Engineer: The target is a glycosyltransferase family 2 protein from Bacteroides.

Target sequence: MEPYKISIILPCYKVAQYIERCINSILTQDFPNYEVIIINDGSPDNLLQICKQWEGLSNFTILSFPNQGLSQARNEGLAVAQGEYVYFLDPDDFIEPQLLSTCYQVLSDTHADAIKFGFKSTEIESGISWNTVSKENKGYYSNKDIITEYMPKFIGFSLLDIKQENFKTLWERKEFAGVCMFMYRREILIRNKIYFPKGVSLVEDKIFNVHFFCYARHIEIINKVLYNYQIRTNGLMTGSLRNPRGLIRNKIDGSVEREKLRKLYQKEHGIDIFNTYHGSLILSGMELCVKLSSIKYSDGIKGLHQYLSLPMVQYAFKNLDYQGLSFKLKIASFCITHHLTGLLFTGTWLLTKMGLKIK

Starting minibinder sequence: ELTETQKDFIEIFKLLLELVKLKASGSGNEEKIKEIYKKIEEIMERNKEDKEDLEDIKTYFEKLAKNDTKILLFFFSLFQ

Structure prediction before any mutation:
């Protein structure tokens, strides 16, 4: 018997100015049986001083660690969670009053392994808001359907996805991957050792979810908007992405983690999922070529070569079907496969200096 | 309308491509190659903010010219 129904995990780093609204949105939930796990990831601000106001609450746990990144902070929270279900909540956002009760009711009625819900995005500076809900109008009721129909919407882009005629509607065929829009049965996570990949920042939610989908048998999907995502221009959560060297690290880590998932799915189901993300490996090469033109040339070309030297990336380019690809993708892929990467990168450097955008 | 800097970047790229073509063609082009290096140096002096990157690019093209350039020359023949 679990002492709580829901464990809410808050990974906290540089969020002192936001955490009170986040916690207040938890305290005003219309569902009583939850614990709150605050993981201080070595935050340099006054986060812990602010968190003292909740130390007296028996259902609150506050743990501090040296800074290890978002993925590890979530893993530390998961390691101490005692609830029947787990919910990851970003502390610079907040939730609707009915999130816990709505999710718990559906999960307990259906015995699903997870529930997914929609969210509202707000650009803080402009005040402009919009809602996002799943394109799926129903749940998935077998592991076979999850791994064949749902998982491909998360892991990345296939070659078919990146072909010129399909690229216009690409995002309509994909699903939002944020873990803050899911609630998970804890036993599945613990039993199968499902963790966030340490040191991975951009795709960690995708990797976590695709790992979960390897074992999940039942996912409910509802069209309710229950989460409030706050978009800030300061880019604190994406600081590694503003640094081109951080982008190189992220693309390498994403490729490595997808290869681990490929091996896992081969082991557990006897299937090769490479084709579900083949296009992502190609597009990541193109993105690096463009983005690295903004740093010192020698560092940019070195970083691009580091990515392109990965075995799974070499395989992706060598096994590329050119039919239906845009002219830009054809030229870039030809250069990469014929040892002309430096020429490609120099051309991209020139176009950037001309002020031209490369799509 | 192109800025003077943008015109310089286009010119140096053209010069580097011509340099590769002349070096791949073998001996007999030494005066043209020397003149190309002089023009490249003049452009680099006009563009000191980017000089380090332009040097690295020049070095890349010099290495490219030393390797087997058969496929590179074929590639350029498609673009005149």
């Amino acid at each position: 018997m679990e002492p709580y129904k829901i464990s809410i995990i808050l990974p906290c780093y540089k969020v002192a100015q936001y955490i009170e609204r986040c916690i207040n949105s938890i305290l005003t939930q219309d569902f009583p049986n939850y614990e709150v796990i605050i993981i201080n990831d070595g935050s340099p601000d006054n986060l812990l001083q602010i968190c003292k106001q909740w130390e007296g609450l028996s259902n609150f746990t506050i743990l501090s660690f040296p800074n290890q990144g978002l993925s590890q902070a979530r893993n530390e929270g998961l390691a101490v969670a005692q609830g029947e279900y787990v919910y990851f909540l970003d502390p610079d956002d907040f939730i609707e009053p009915q999130l816990l009760s709505t999710c718990y009711q559906v999960l307990s009625d259906t015995h699903a392994d997870a529930i997914k819900f929609g969210f509202k995005s707000t650009e803080i500076e402009s005040g402009i808001s919009w809602n996002t809900v799943s394109k799926e109008n129903k749940g998935y009721y077998s592991n076979k359907d999850i791994i064949t129909e749902y998982m491909p919407k998360f892991i990345g882009f296939s070659l078919l996805d990146i072909k010129q005629e399909n690229f216009k509607t690409l995002w309509e065929r994909k699903e939002f991957a944020g873990v803050c829009m899911f609630m998970y049965r804890r036993e599945i996570l613990i039993r199968n050792k499902i963790y966030f990949p340490k040191g991975v920042s951009l795709v960690e939610d995708k990797i976590f979810n695709v790992h979960f989908f390897c074992y999940a048998r039942h996912i409910e999907i509802i069209n309710k908007v229950l989460y409030n995502y706050q978009i800030r221009t300061n880019g604190l959560m994406t600081g590694s992405l503003r640094n081109p060297r951080g982008l190189i690290r992220n693309k390498i880590d994403g490729s490595v983690e997808r290869e681990k998932l490929r091996k896992l799915y081969q082991k557990e189901h006897g299937i090769d999922i490479f084709n579900t993300y083949h296009g992502s490996l190609i597009l990541s090469g193109m993105e690096l070529c463009v983005k690295l033109s903004s740093i010192k040339y020698s560092d940019g070309i070195k970083g691009l070569h580091q990515y392109l030297s990965l075995p799974m990336v070499q395989y992706a380019f060598k096994n590329l079907d050119y039919q239906g690809l845009s002219f830009k993708l054809k030229i870039a892929s030809f250069c990469i496969t014929h040892h002309l990467t430096g020429l490609l990168f120099t051309g991209t450097w020139l176009l950037t200096k001309m002020g031209l955008k490369i799509k | 309308e192109l800025t003077e800097t943008q015109k310089d970047f286009i010119e140096i790229f053209k010069l580097l491509l011509e340099l590769v073509k002349l070096k791949a063609s073998g001996s007999g082009n030494e005066e043209k190659i020397k003149e190309i290096y002089k023009k490249i140096e003049e452009i680099m002096e006009r563009n000191k903010e980017d000089k380090e990157d332009l040097e690295d690019i020049k070095t890349y093209f010099e290495k490219l010219a030393k390797n087997d350039t058969k496929i590179l020359l074929f590639f350029f023949s498609l673009f005149q």

Analyst: All structures and binding effects here are computed predictions, not laboratory measurements.

Engineer: The first round makes Tyr60→Trp in the binder's third helix. The tyrosine rests on target Gly342 and hydrogen-bonds to the backbone of target Leu343. Is this variant worth synthesizing for tighter binding?

Analyst: No, it is predicted to bind far worse, so the starting design remains our reference, the best so far. No reliable bound arrangement emerges. The larger ring may not fit so close to the target's backbone.

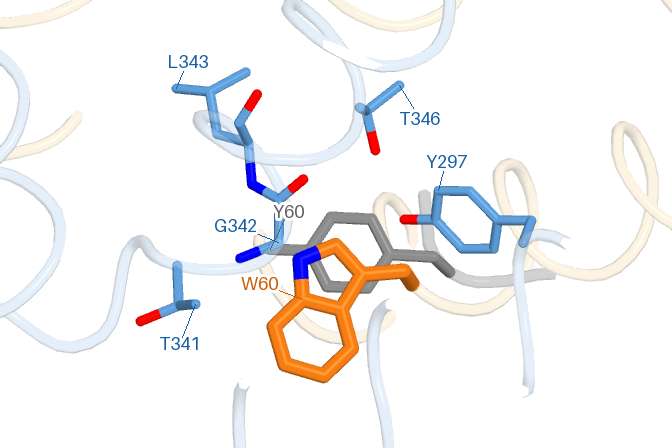
Binder Tyr60→Trp, with the old side chain gray, the new one orange, and target residues including Gly342 and Leu343 blue. Each close-up shows one of several predicted models, with close polar atoms joined by dashes; the discussion ignores those that don't recur across predictions.

Engineer: Next come Phe9→Val, Phe13→Tyr and Leu54→Phe. Phe9 touches target Trp349 and Lys353, Phe13 touches target Thr346 and Leu350, and Leu54 also meets Trp349. Are they likely to strengthen binding?

Analyst: No, they are predicted to weaken it greatly, and the reference stays. The binder cannot be placed with confidence. Reshaping three nonpolar contacts may spoil the fit along this target helix, but no single mutation can be blamed.

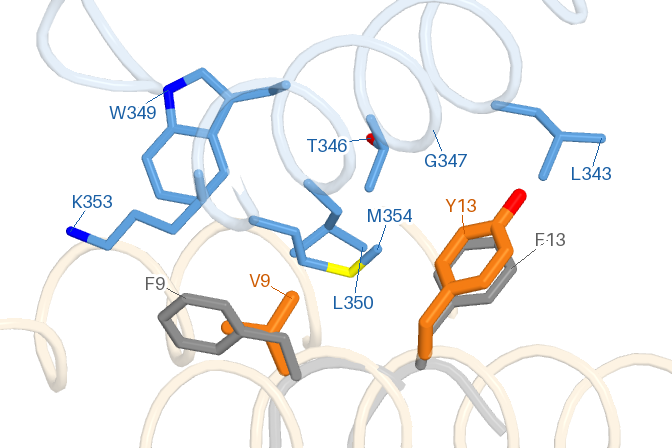
Binder Phe9→Val and Phe13→Tyr, with target Thr346, Trp349, Leu350 and Lys353.

Engineer: Binder Leu2, Leu54 and Asp56 lie against target Met354, Trp349 and Tyr297, respectively. Would you expect Leu2→Ala, Leu54→Ser and Asp56→Tyr to loosen the hold?

Analyst: Yes, the modelled hold loosens sharply, so none is kept. There is no dependable complex to inspect. Trimming two leucines could cost hydrophobic packing, and the tyrosine could add crowding.

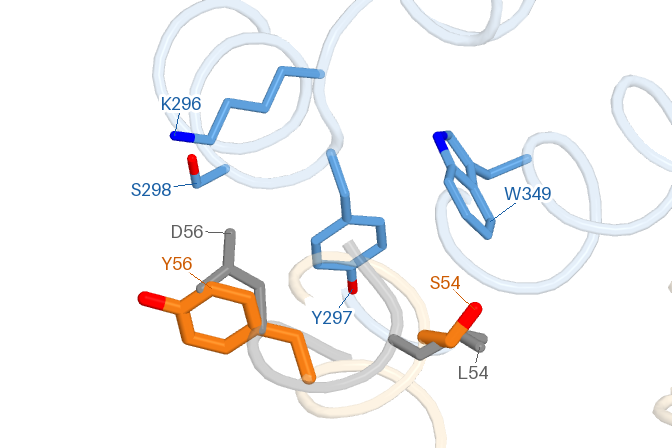
Binder Asp56→Tyr and Leu54→Ser, with target Tyr297 and Trp349.

Engineer: Ile10 contacts target Met354, Asp56 contacts target Tyr297, and Phe75, in the binder's fourth helix, sits against target Phe334, Cys335 and Leu343. Choose one label for Ile10→Tyr, Asp56→Asn and Phe75→Tyr together: beneficial, detrimental or neutral.

Analyst: Detrimental, by a large predicted margin, and the reference stands. The binding mode is uncertain. Burying a hydroxyl in the nonpolar patch around binder position 75 may be costly, though the other mutations could matter as much.

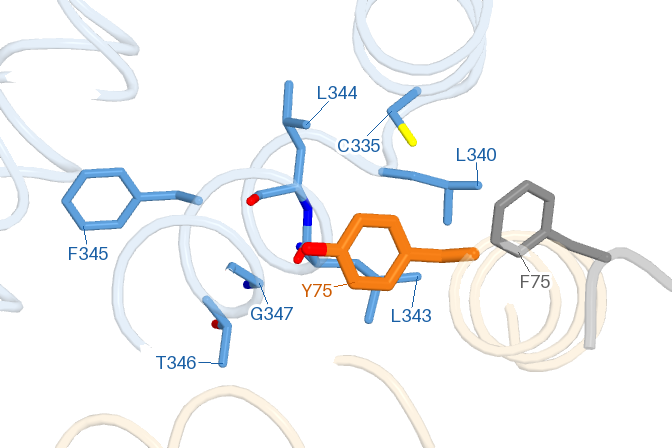
Binder Phe75→Tyr, overlaid on the earlier design's pose, with target Cys335, Leu340 and Leu343.

Engineer: Now take Gln6→Lys, Asp50→Phe and Ile71→Pro. Gln6 touches target Met354 and hydrogen-bonds to its backbone, Asp50 forms a salt bridge with target Lys353, and Ile71 meets target His338. Is this one worth making for tighter binding?

Analyst: Yes, likely worth it. Predicted binding improves, and this becomes the reference. Lys6 still touches Met354, without the hydrogen bond, and Pro71 still meets His338. Phe50 trades the salt bridge for packing against target Trp349 and Lys353. Binder Phe9 and Leu54 leave Trp349, and Phe9 picks up Met354. An aromatic ring may suit the tryptophan and the lysine's hydrocarbon stem, but its contribution isn't isolated.

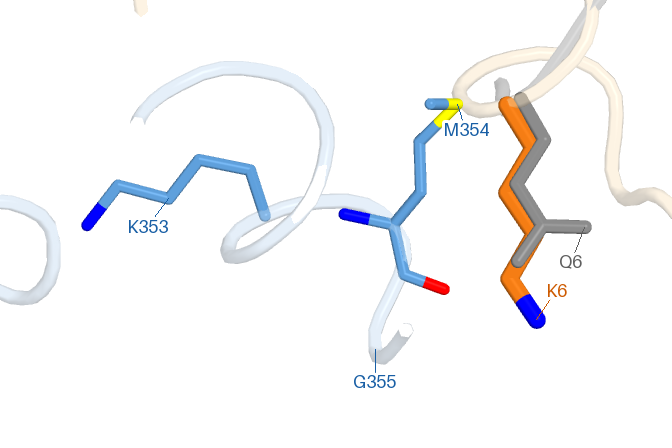
Binder Gln6→Lys, with target Lys353, Met354 and Gly355.

Engineer: Ile57, in the binder's third helix, sits among target Tyr297, Thr346 and Trp349. Is Ile57→Gln likely to strengthen binding?

Analyst: No, the prediction is weaker binding, so isoleucine stays. Glutamine keeps Tyr297 and Thr346 but loses Trp349, and binder Tyr60 loses its hydrogen bond to target Leu343. This largely aromatic site seems to prefer a branched hydrocarbon to a polar amide.

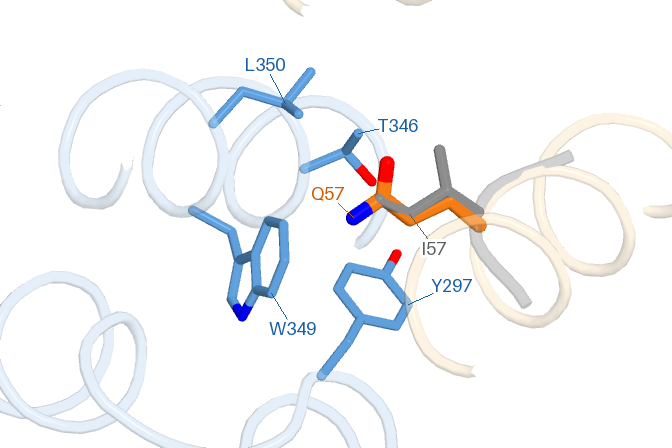
Binder Ile57→Gln, with target Tyr297, Thr346 and Trp349.

Engineer: Ile57→Gln returns at that site, with Tyr60→Val and Leu64→Glu. Tyr60 contacts target Gly342 and the Leu343 backbone, while Leu64 only grazes target Leu340. Would you expect a looser hold?

Analyst: Yes, far looser in the prediction, and the reference is unchanged. Gln57 keeps all three neighbors this time, and Val60 touches Gly342. Glu64 lies against target Leu340 and Gly342 and hydrogen-bonds to the backbone of Thr341, Gly342 and Leu343. Binder Leu17 also reaches Leu343, but Phe50 loses target Trp349 and Lys353. That loss and the polar residue at 57 may outweigh the gains.

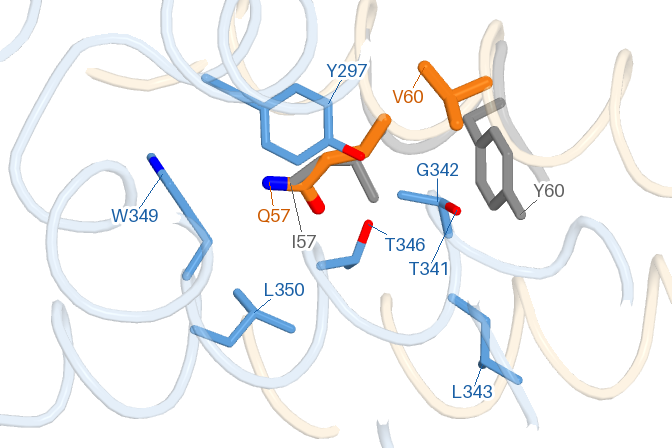
Binder Ile57→Gln and Tyr60→Val, with target Tyr297, Gly342, Thr346 and Trp349.

Engineer: Another round combines Ile57→Gln and Leu64→Glu, from the same starting contacts, with Leu78→Met. Leu78, in the binder's fourth helix, has no consistent target contact. Beneficial, detrimental or neutral?

Analyst: Detrimental, with much weaker binding expected, so nothing carries forward. No trustworthy placement emerges. Gln57 is a suspect because it hurts on its own, but there are no contacts to explain the size of the drop.

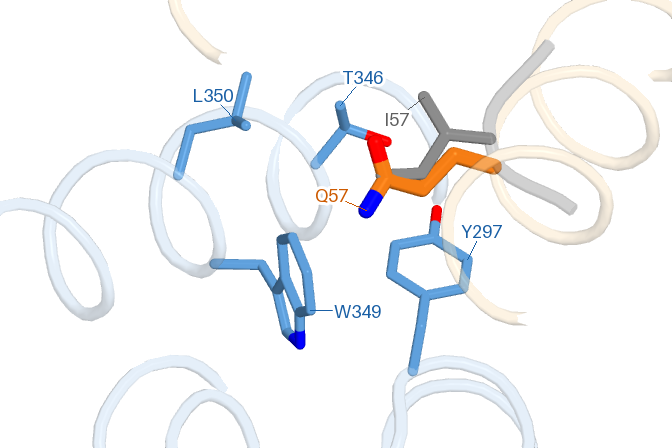
Binder Ile57→Gln, with target Tyr297, Thr346, Trp349 and Leu350.

Engineer: Suppose Ile57→Gln and Leu64→Glu come with Phe61→Met instead. Phe61 rests on target Leu343 and Thr346. Is that worth synthesizing for a tighter binder?

Analyst: No, it is predicted to bind worse, and the reference holds. Met61 keeps both contacts, and Glu64 again bonds to the target's backbone. However, Gln57 loses target Trp349, Phe50 loses target Lys353, and Tyr60 leaves target Gly342 and Leu343 for Tyr297 and Ile301. Disturbed packing along the binder's third helix is a plausible cause.

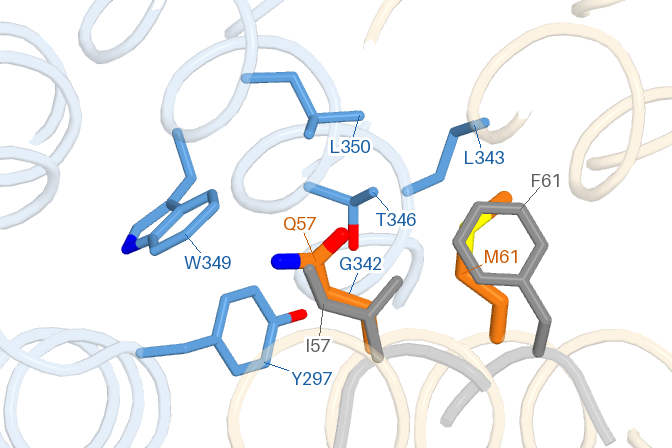
Binder Ile57→Gln and Phe61→Met, with target Tyr297, Leu343, Thr346 and Trp349.

Engineer: Now Tyr60→Val, Phe61→Met and Leu64→Glu come together, replacing residues that face target Leu340, Gly342, Leu343 and Thr346. Are they likely to strengthen binding?

Analyst: Yes, likely. Computed binding improves, and all three enter the reference. Val60 gives up the tyrosine's hydrogen bond and touches target Tyr297 and Gly342, while Met61 keeps Leu343 and Thr346. Glu64 meets Leu340 and Gly342 and bonds to the backbone of target Thr341, Gly342 and Leu343. Its carboxylate may cap the free amide groups at the start of that helix. Each mutation has also appeared in losing variants, always with Gln57, which suggests that keeping Ile57 matters.

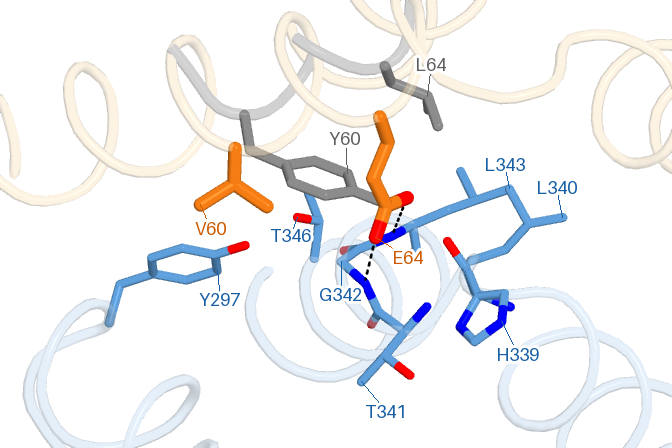
Binder Tyr60→Val and Leu64→Glu, with target Tyr297, Leu340, Thr341, Gly342 and Leu343.

Engineer: Phe9 now touches target Leu350, Lys353 and Met354, Asp56 touches target Tyr297, and Pro71 touches target His338. Would Phe9→Leu, Asp56→Gln and Pro71→Trp loosen the hold?

Analyst: Yes, the predicted hold loosens, so they are dropped. Gln56 adds target Ser298 and Trp71 adds target Phe334, but Leu9 reaches only Leu350, and binder Val60 loses Tyr297. The additions may not repay the loss of the phenylalanine's broad coverage.

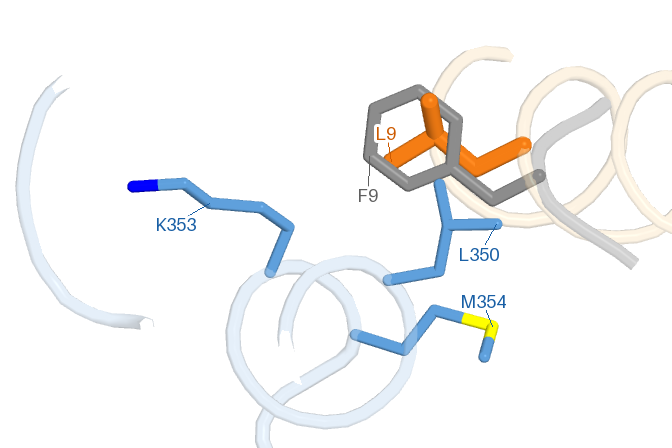
Binder Phe9→Leu, with target Leu350, Lys353 and Met354.

Engineer: Asp68 sits in a binder loop, with no lasting target contact. Which label fits Asp68→Asn: beneficial, detrimental or neutral?

Analyst: Beneficial, according to the prediction, and it joins the reference. Asn68 settles against target His339 and hydrogen-bonds to its backbone, while binder Phe75 gains target Ile331. Unlike aspartate, the neutral amide can donate a hydrogen bond and is fairly easy to bury, which may explain the gain.

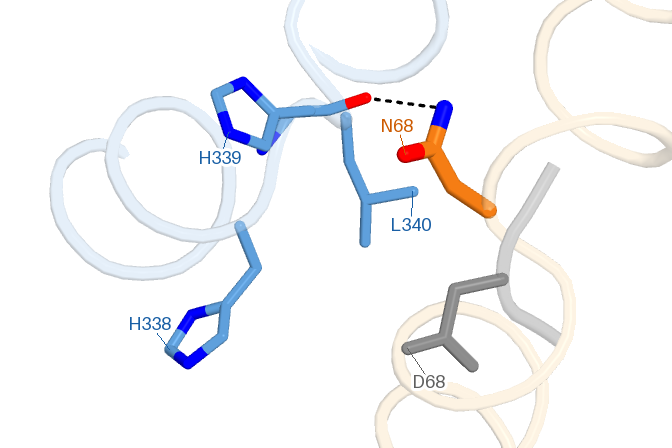
Binder Asp68→Asn, with target His338, His339 and Leu340.

Engineer: Consider Phe9→Ala, Asp53→Pro and Ile57→Thr. Phe9 covers target Leu350, Lys353 and Met354. Asp53 and Ile57 both touch target Tyr297 and Trp349, with Asp53 bonding to the Tyr297 backbone and Ile57 also meeting target Thr346. Worth synthesizing for tighter binding?

Analyst: No, it is expected to bind far worse, so the reference stays. Ala9 loses Lys353, Pro53 loses Tyr297 and the hydrogen bond, and Thr57 loses Trp349. Binder Phe75 also leaves target Ile331. Smaller side chains probably leave gaps, and proline may distort the helix.

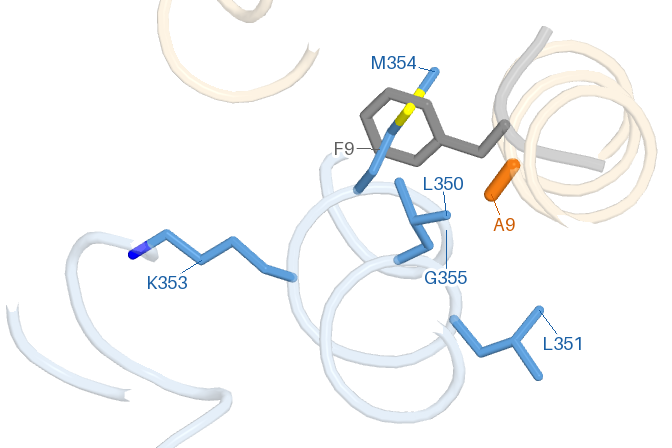
Binder Phe9→Ala, with target Leu350, Lys353 and Met354.

Engineer: Phe74, in the binder's fourth helix, leans on target Phe334. Is Phe74→Gln likely to strengthen binding?

Analyst: No, it is predicted to be about neutral and isn't kept. Gln74 only brushes target Phe334 and His338, and Phe50 loses target Trp349. Binder Leu78 and Phe79 gain contact with Phe334, perhaps compensating.

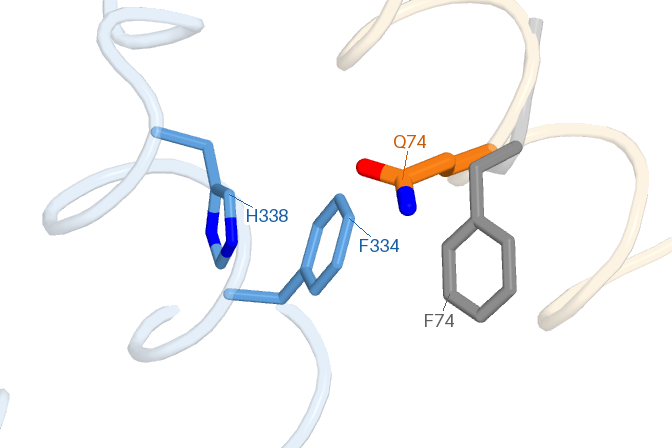
Binder Phe74→Gln, with target Phe334 and His338.

Engineer: Which design is best overall?

Analyst: The one carrying Gln6→Lys, Asp50→Phe, Tyr60→Val, Phe61→Met, Leu64→Glu, Asp68→Asn and Ile71→Pro. It is predicted to bind far better than the start, with a confidently modelled interface.

Final sequence: ELTETKKDFIEIFKLLLELVKLKASGSGNEEKIKEIYKKIEEIMERNKEFKEDLEDIKTVMEKEAKNNTKPLLFFFSLFQ

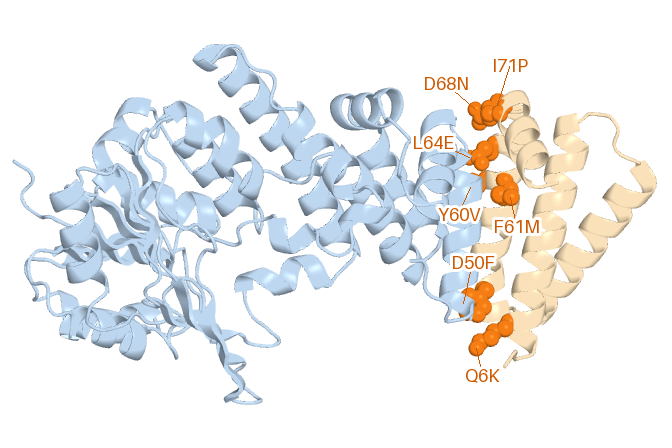
The final complex, with the target pale blue, the binder pale orange, and side chains that differ from the start as orange spheres.

Engineer: What does this target want from a binder?

Analyst: The predictions favor nonpolar packing along its helices. The clearest case is binder Ile57, among target Tyr297, Thr346 and Trp349. Binder Phe9, Phe13 and Phe50 cover the target helix from Thr346 to Met354, while binder Met61 and Phe75 meet target Leu343, though the evidence for these comes from grouped mutations.

They also favor polar side chains that reach the target's backbone: binder Asp53 to Tyr297, Glu64 to Thr341 through Leu343, and Asn68 to His339. Only Asn68 shows its benefit alone, and Glu64 succeeds alongside Val60 and Met61 with Ile57 intact. The ring at binder position 74 looks dispensable.

On the binder, the predictions argue against polar residues at 57 and tryptophan at 60 and, less certainly, against smaller side chains at 9, proline at 53 and tyrosine at 75.